# Mutating a minibinder against an Hpt domain-containing protein

The target is an Hpt domain-containing protein from a Planctomycetaceae bacterium.

Target sequence: MSHERPSITPSMESSSRIINRQAALTRLGGSEQLFNDMVGFFREDAPQLSEAARQAVTDQDDAETRRTAHSLKGLAANIEASEVVRLAQQLEDLGRTGQLDEAPAVLHALNRAVADVMTACERSE

Starting minibinder: MIYEIFKSPEAQKYYEIISGSPEMKELLSRLIKASEKEFPRDDYDLTDYFLEQLKLLARSEEKKQ

Predicted complex (target, then binder):
């Protein structure tokens, strides 16, 4: 009956959902160096893309909202930051359809997800 | 459909950077297959996403130099 509690660290499981390292390595053919490069590119580019997206939504600029969301999606996909991918896709769709009145809520969630990834990347030593 | 991306001069530039590496060419093939499954078959989304992936792969290859 006591089939165990698996050995547990719930907070570590939550952290691994921010960046799925194993899935990212599989996508990248097992290359640790390529994974580290993609993490670095996210760290270098994501803050300014996030700010540009915020500005584009404020300016009601559909095309720039799409562009910045699309770039964030690409950076996040290569490191399997799946919440950033999902939210960036939503923002890109809103830009594509011109529904920027709905964009601020998605943007707030996206910015939190990006910040979580940035924090996780700083621990990747 | 993915082949249409390589008609762009920008995409050809990035591909030339990685094309001398068998490892990068294999990774590109793997990423193409993943992209076809992960995104709707909307030519706009797939084309732009693939171009971004090429840019990131080329950026990584250039760091090795």
């Amino acid at each position: 009956m006591s089939h165990e509690r698996p050995s547990i660290t719930p907070s570590m499981e939550s952290s691994s959902r921010i960046i799925n390292r194993q899935a990212a390595l599989t996508r990248l053919g097992g290359s640790e160096q390529l994974f580290n490069d993609m993490v670095g590119f996210f760290r270098e580019d994501a803050p300014q893309l996030s700010e540009a997206a915020r500005q584009a939504v404020t300016d009601q600029d559909d095309a720039e909202t799409r562009r910045t969301a699309h770039s964030l999606k690409g950076l996040a996909a290569n490191i399997e930051a799946s919440e950033v991918v999902r939210l960036a896709q939503q923002l890109e769709d809103l830009g594509r359809t011109g529904q920027l009145d709905e964009a601020p809520a998605v943007l707030h969630a996206l910015n939190r997800a990006v910040a979580d990834v940035m924090t996780a990347c700083e621990r990747s030593e | 459909m993915i082949y249409e991306i390589f008609k762009s001069p920008e995409a050809q530039k990035y591909y030339e950077i990685i094309s001398g590496s068998p490892e990068m060419k294999e990774l590109l093939s793997r990423l193409i297959k993943a992209s076809e499954k992960e995104f709707p078959r909307d030519d706009y989304d797939l084309t732009d996403y693939f171009l971004e992936q090429l840019k990131l792969l080329a950026r990584s290859e250039e760091k090795k130099q």

All structures and binding outcomes described here are computed predictions, not laboratory measurements.

## Mutant 1: E38S and D45Q

Together, E38S and D45Q reduce predicted binding relative to the starting design, the first parent. In that parent, binder Glu38 on helix 3 forms a salt bridge with target Arg27, while binder Asp45 on helix 4 lies near target Glu92. The mutant cannot be placed reliably, but losing the bridge may outweigh any relief from charge repulsion.

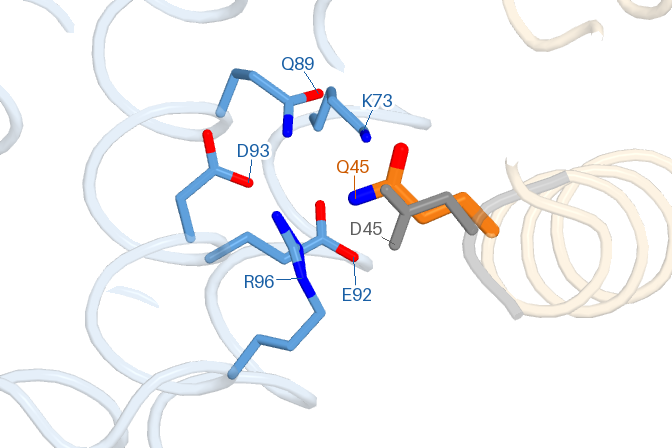
D45Q near target Lys73, Glu92 and Arg96, with the old side chain gray, the new one orange and target residues blue. These views use one predicted model apiece and draw its polar contacts as dashes; a bond that most other predictions lack is treated as absent in the text.

## Mutant 2: F39T

F39T brings a predicted loss. The binder's Phe39 sits in a loop and rests against target Lys73. Threonine is probably too small to cover lysine's hydrocarbon stem as a ring can, though the mutant's binding arrangement is uncertain.

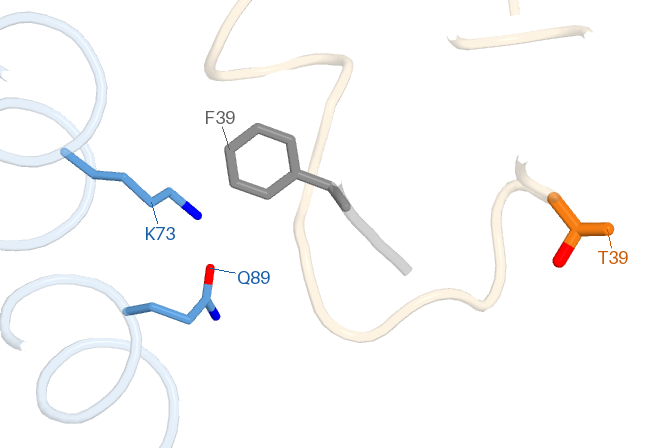
F39T overlaid on the parent's pose, beside target Lys73 and Gln89.

## Mutant 3: K64H

With K64H, predicted binding is improved. At the end of binder helix 4, lysine touched only target Gln33. Histidine keeps that contact and also meets target Asp37, forming a hydrogen bond. This seems to outweigh the packing lost by binder Lys63. The mutant becomes the parent.

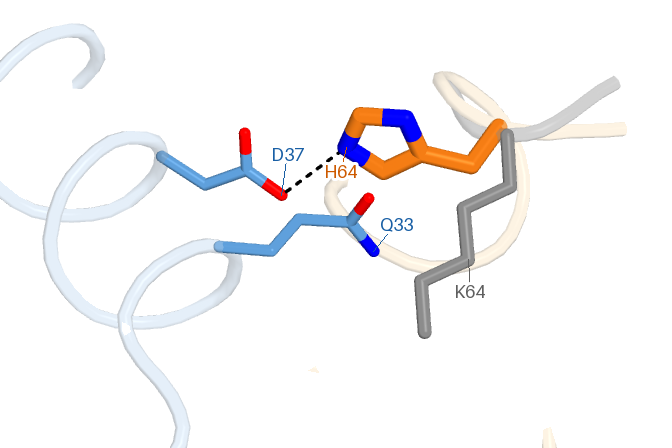
K64H with target Gln33 and Asp37.

## Mutant 4: D48N and H64R

D48N with H64R leaves predicted binding essentially unchanged, so the parent stays. On helix 4, binder Asn48 only grazes target His70, which aspartate held through packing and a backbone hydrogen bond. Binder Arg64 loses target Asp37 and hardly reaches Gln33. Binder Lys63 settles back against target Asp37 and Phe41, perhaps compensating.

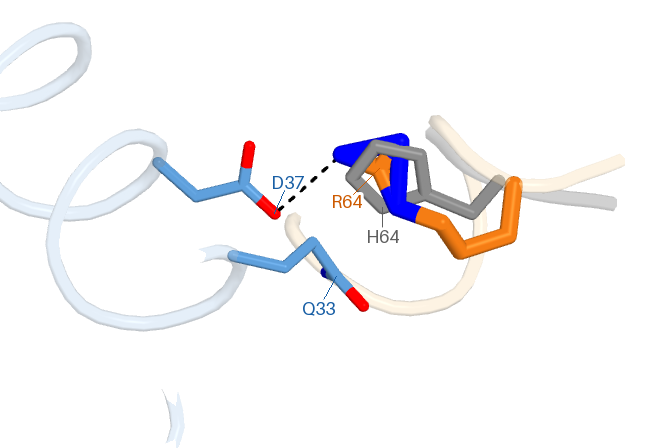
H64R with target Gln33 and Asp37.

## Mutant 5: H64Q

Predicted binding is reduced by H64Q. Glutamine can form hydrogen bonds too, but it may fit against target Gln33 and Asp37 less well than the binder's compact histidine ring. There is no dependable model of the complex to confirm this.

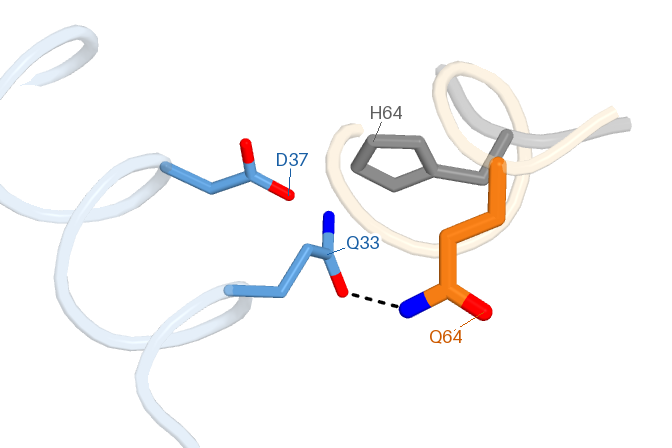
H64Q beside target Gln33 and Asp37.

## Mutant 6: Y14R and E52Q

Y14R plus E52Q gives a large predicted loss, with no clear placement on the target. In the parent, Tyr14 on helix 2 makes no lasting target contact, and Glu52 on helix 4 only brushes the target's His70 and Ser71. These contacts do not explain the loss, and neither mutation can be singled out.

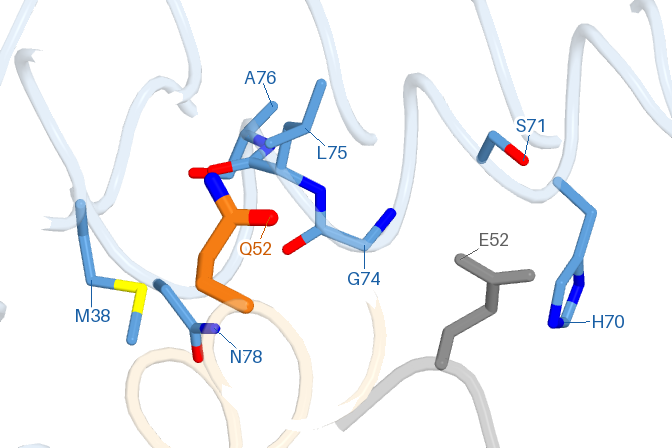
E52Q overlaid on the parent's pose, near target His70, Ser71 and Gly74.

## Mutant 7: L27E and S60I

Combining L27E and S60I sharply reduces predicted binding and leaves the complex uncertain. Binder Leu27 on helix 3 lay against target Leu28 and Leu34, a greasy patch ill suited to a charge. Binder Ser60 on helix 4 made a hydrogen bond to target Asp37, which isoleucine's side chain cannot do. Either change could be responsible.

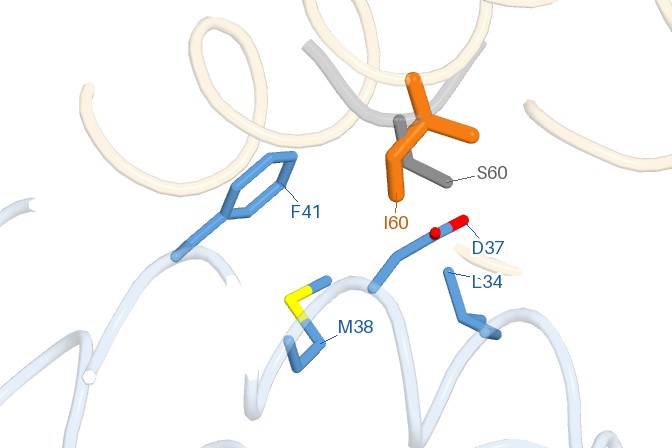
S60I among target Leu34, Asp37, Met38 and Phe41.

## Mutant 8: L46T and D48A

L46T and D48A produce a predicted gain, and both are carried forward. Binder position 46 on helix 4 has no stable target contact before or after. Binder Ala48 still rests on target His70, although the backbone hydrogen bond is gone. The contacts offer no clear explanation, but alanine's preference for helices may help.

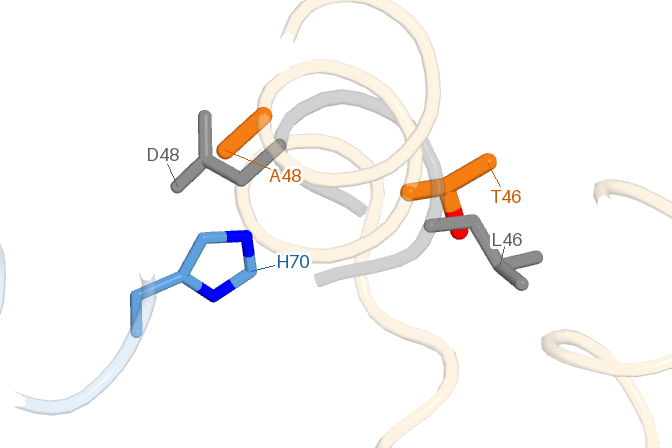
D48A and L46T, shown with target His70.

## Mutant 9: R59N and H64S

Predicted binding falls steeply with R59N and H64S. The parent's Arg59, on helix 4, lies against target Phe41 and forms salt bridges with target Glu44 and Asp45. Asparagine lacks that reach and charge, while serine is much smaller than binder His64. The mutant has no reliable pose, and both changes may contribute.

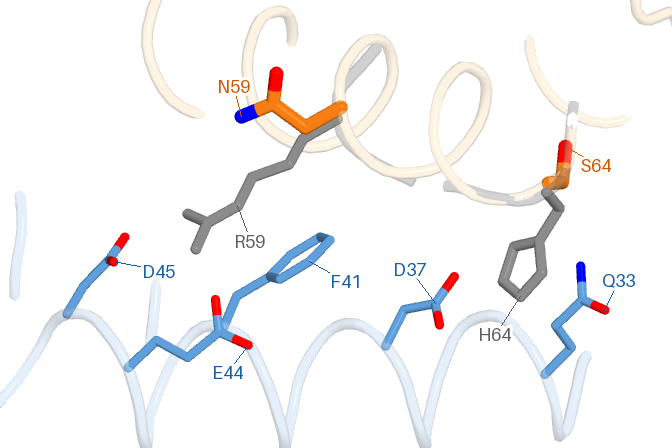
R59N and H64S overlaid on the parent's pose, with target Gln33, Asp37, Phe41, Glu44 and Asp45.

## Mutant 10: Y49M and R59I

Y49M paired with R59I causes a large predicted loss, with no trustworthy placement. Binder Tyr49 on helix 4 had a backbone hydrogen bond to target His70, which methionine could in principle keep. Isoleucine cannot replace the salt bridges of binder Arg59, making R59I the likelier cause, though it is not tested alone.

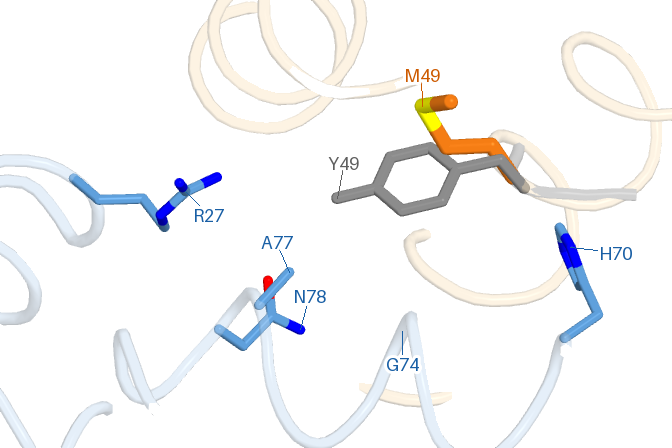
Y49M near target Arg27, His70, Gly74 and Asn78.

## Mutant 11: E52Q and S60H

E52Q and S60H improve predicted binding, giving a new parent. Where glutamate hardly reached the target, binder Gln52 hydrogen-bonds to the backbone of target Ser71 and fits against it and Gly74. Binder His60 keeps serine's hydrogen bond to target Asp37 and its Phe41 contact, while its larger ring reaches target Gln33 and Leu34. Binder His64 also gains a hydrogen bond to target Gln33.

Either mutation could supply the gain. E52Q also appeared in mutant 6, which suggests that the loss there involved Y14R, although the parents differ.

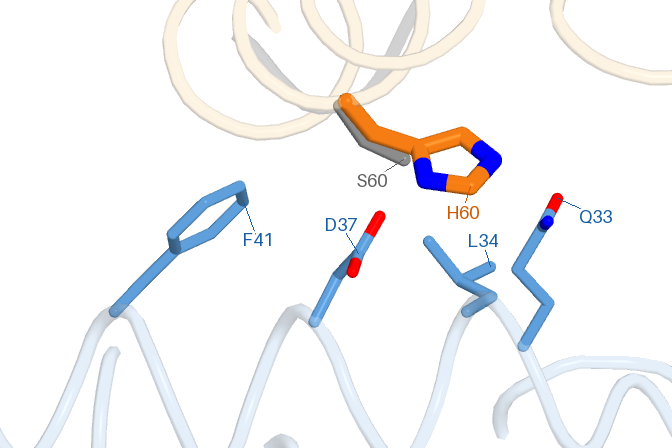
S60H among target Gln33, Leu34, Asp37 and Phe41.

## Mutant 12: E38T and R59F

With E38T and R59F, predicted binding is greatly reduced, and no convincing complex emerges. The binder gives up the charges that paired with target Arg27, Glu44 and Asp45. Phenylalanine might still lie against target Phe41, but it cannot form salt bridges, so the missing charges are a plausible cause.

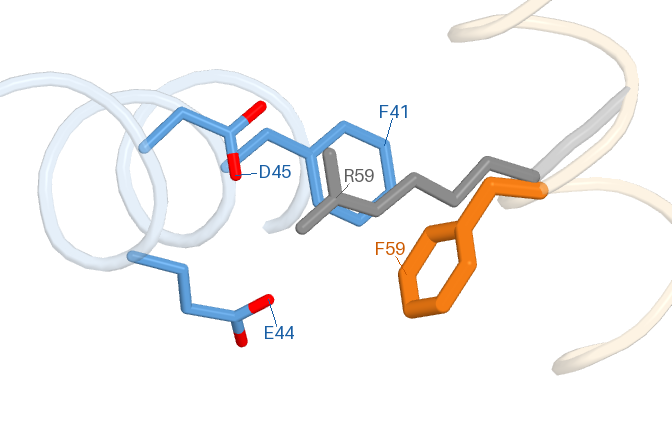
R59F overlaid on the parent's pose, beside target Phe41, Glu44 and Asp45.

## Mutant 13: Y44W

Predicted binding is about the same with Y44W, which is not kept. On binder helix 4, tyrosine touched target Arg66, and tryptophan extends to target Arg67 and His70 as well. A broader footprint does not necessarily make a better design.

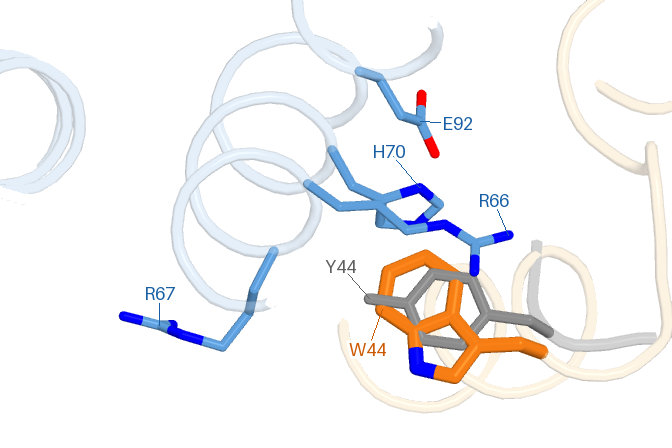
Y44W with target Arg66, Arg67 and His70.

## Mutant 14: D45R

D45R leads to a predicted loss. In the current parent, binder Asp45 forms a salt bridge with target Arg66, despite lying near target Glu92. Arginine loses that bridge and sits close to target Lys73 and Arg96, so the reversal probably exchanges an attraction for new repulsion.

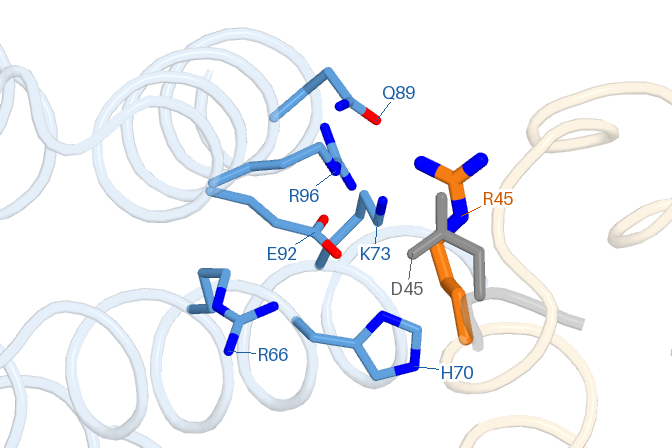
D45R near target Arg66, Lys73, Glu92 and Arg96.

## Mutant 15: L31F and R59E

L31F with R59E strongly reduces predicted binding, and the binder docks differently. Its position 31, on helix 3, moves from target Arg27 to Leu34 and Met38. Binder Glu59 pairs with target Arg67 and hydrogen-bonds to Ser71. Repulsion from target Glu44 and Asp45 could drive the shift, though the bulkier phenylalanine may contribute.

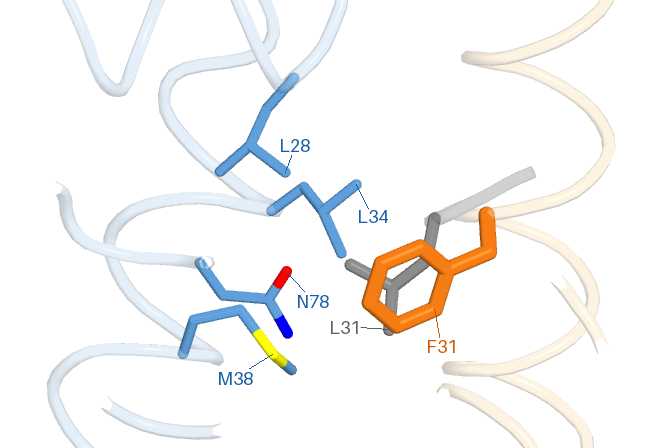
L31F with the old binder overlaid on the new pose, near target Leu28, Leu34 and Met38.

## Mutant 16: Y14N and F39W

Y14N and F39W yield a predicted gain, and both join the parent. Binder position 14 still has no lasting target contact. Binder Trp39 lies against target Lys73 and Ala77, as phenylalanine did, but no longer touches Val85. Elsewhere, binder Leu27 and Gln52 lose some packing, while binder Glu38 is no longer close to target Glu80. Less repulsion might help, but the contacts do not clearly explain the gain or show which mutation supplies it.

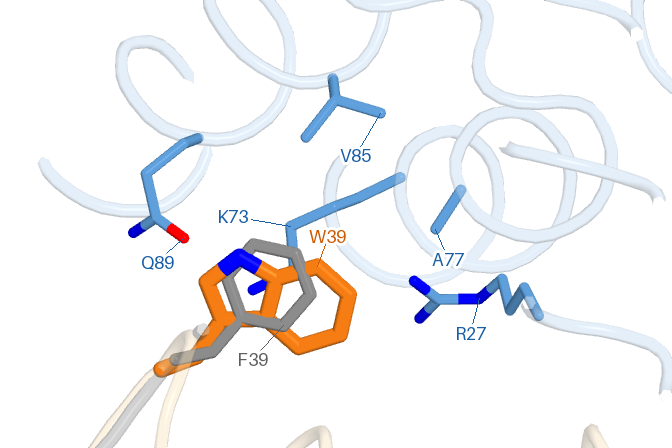
F39W beside target Lys73, Ala77 and Val85.

## Mutant 17: E38I and D45A

A large predicted loss follows from E38I and D45A. Binder Ile38 only skims target Arg27, with the salt bridge gone, and binder Trp39 loses target Ala77. Binder position 45 makes only faint contacts in both this parent and the mutant, so the broken bridge is the more likely cause.

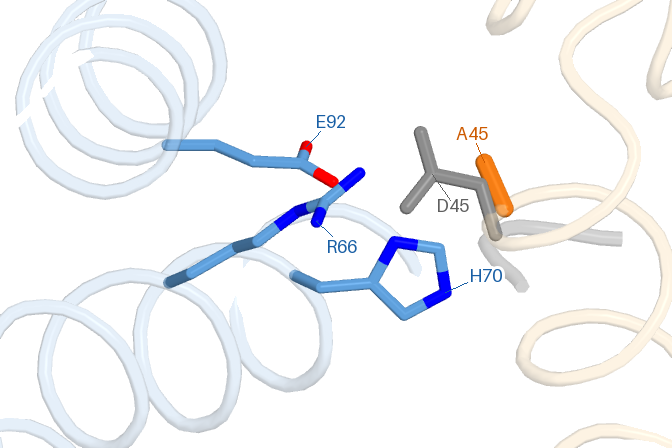
D45A near target Arg66, His70 and Glu92.

## Mutant 18: A34I and P40G

A34I and P40G leave predicted binding roughly unchanged, and neither is kept. On helix 3, binder Ile34 reaches target Arg27 where alanine had no steady partner, while loop position 40 stays out of regular contact. A few contacts form elsewhere, but binder Tyr49 loses a hydrogen bond to target Arg27, so the effects may cancel.

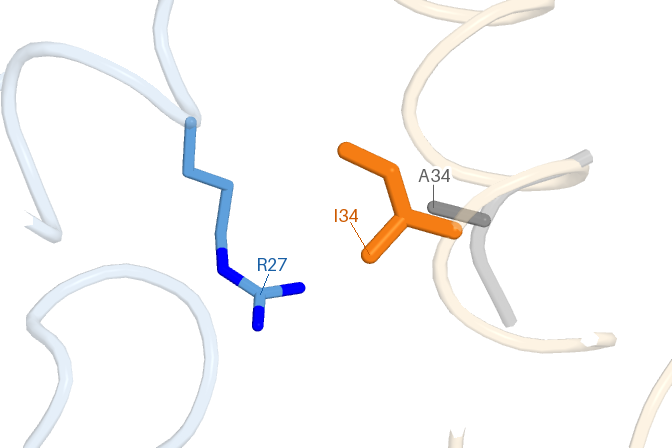
A34I beside target Arg27.

## The best design

The best design is mutant 16: MIYEIFKSPEAQKNYEIISGSPEMKELLSRLIKASEKEWPRDDYDTTAYFLQQLKLLARHEEKHQ

It carries Y14N, F39W, L46T, D48A, E52Q, S60H and K64H. Predicted binding is greatly improved over the start, and the interface is modelled with confidence.

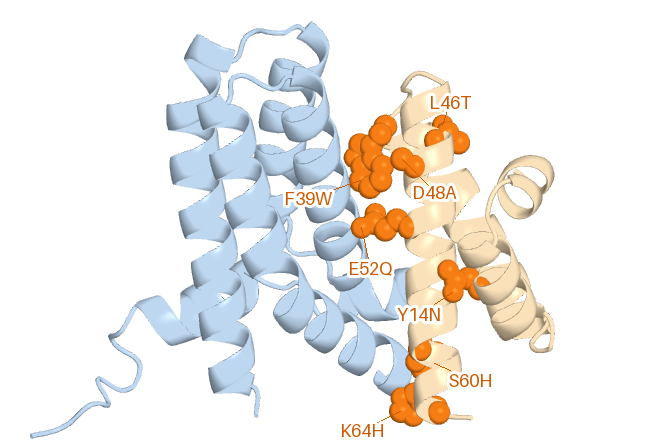
The final complex, with the target pale blue, the binder pale orange and side chains that differ from the start as orange spheres.

## What this target wants from a binder

The predictions favor an interface carried mainly by binder helix 4. Its Leu56 and Leu57, never mutated here, cover the target's hydrophobic Leu34, Met38, Phe41 and Leu75. Binder position 59 appears to need a long, positive side chain that reaches target Glu44 and Asp45. Every mutant replacing this arginine shows a large predicted loss, although each carries a second mutation.

Along the same helix, the favored designs place histidines at 60 and 64, combining packing with hydrogen bonds to target Asp37. They also have a neutral glutamine at 52 for the backbone of target Ser71, and a small alanine at 48 against target His70.

Elsewhere on the binder, the predictions favor an aromatic ring at 39 against target Lys73, an acidic residue at 38 for target Arg27 and, more tentatively, a hydrophobic residue at 27 beside target Leu28. They argue against breaking the salt bridges of binder Glu38 and Arg59, shrinking the binder's ring at 39, or putting a positive charge at binder position 45.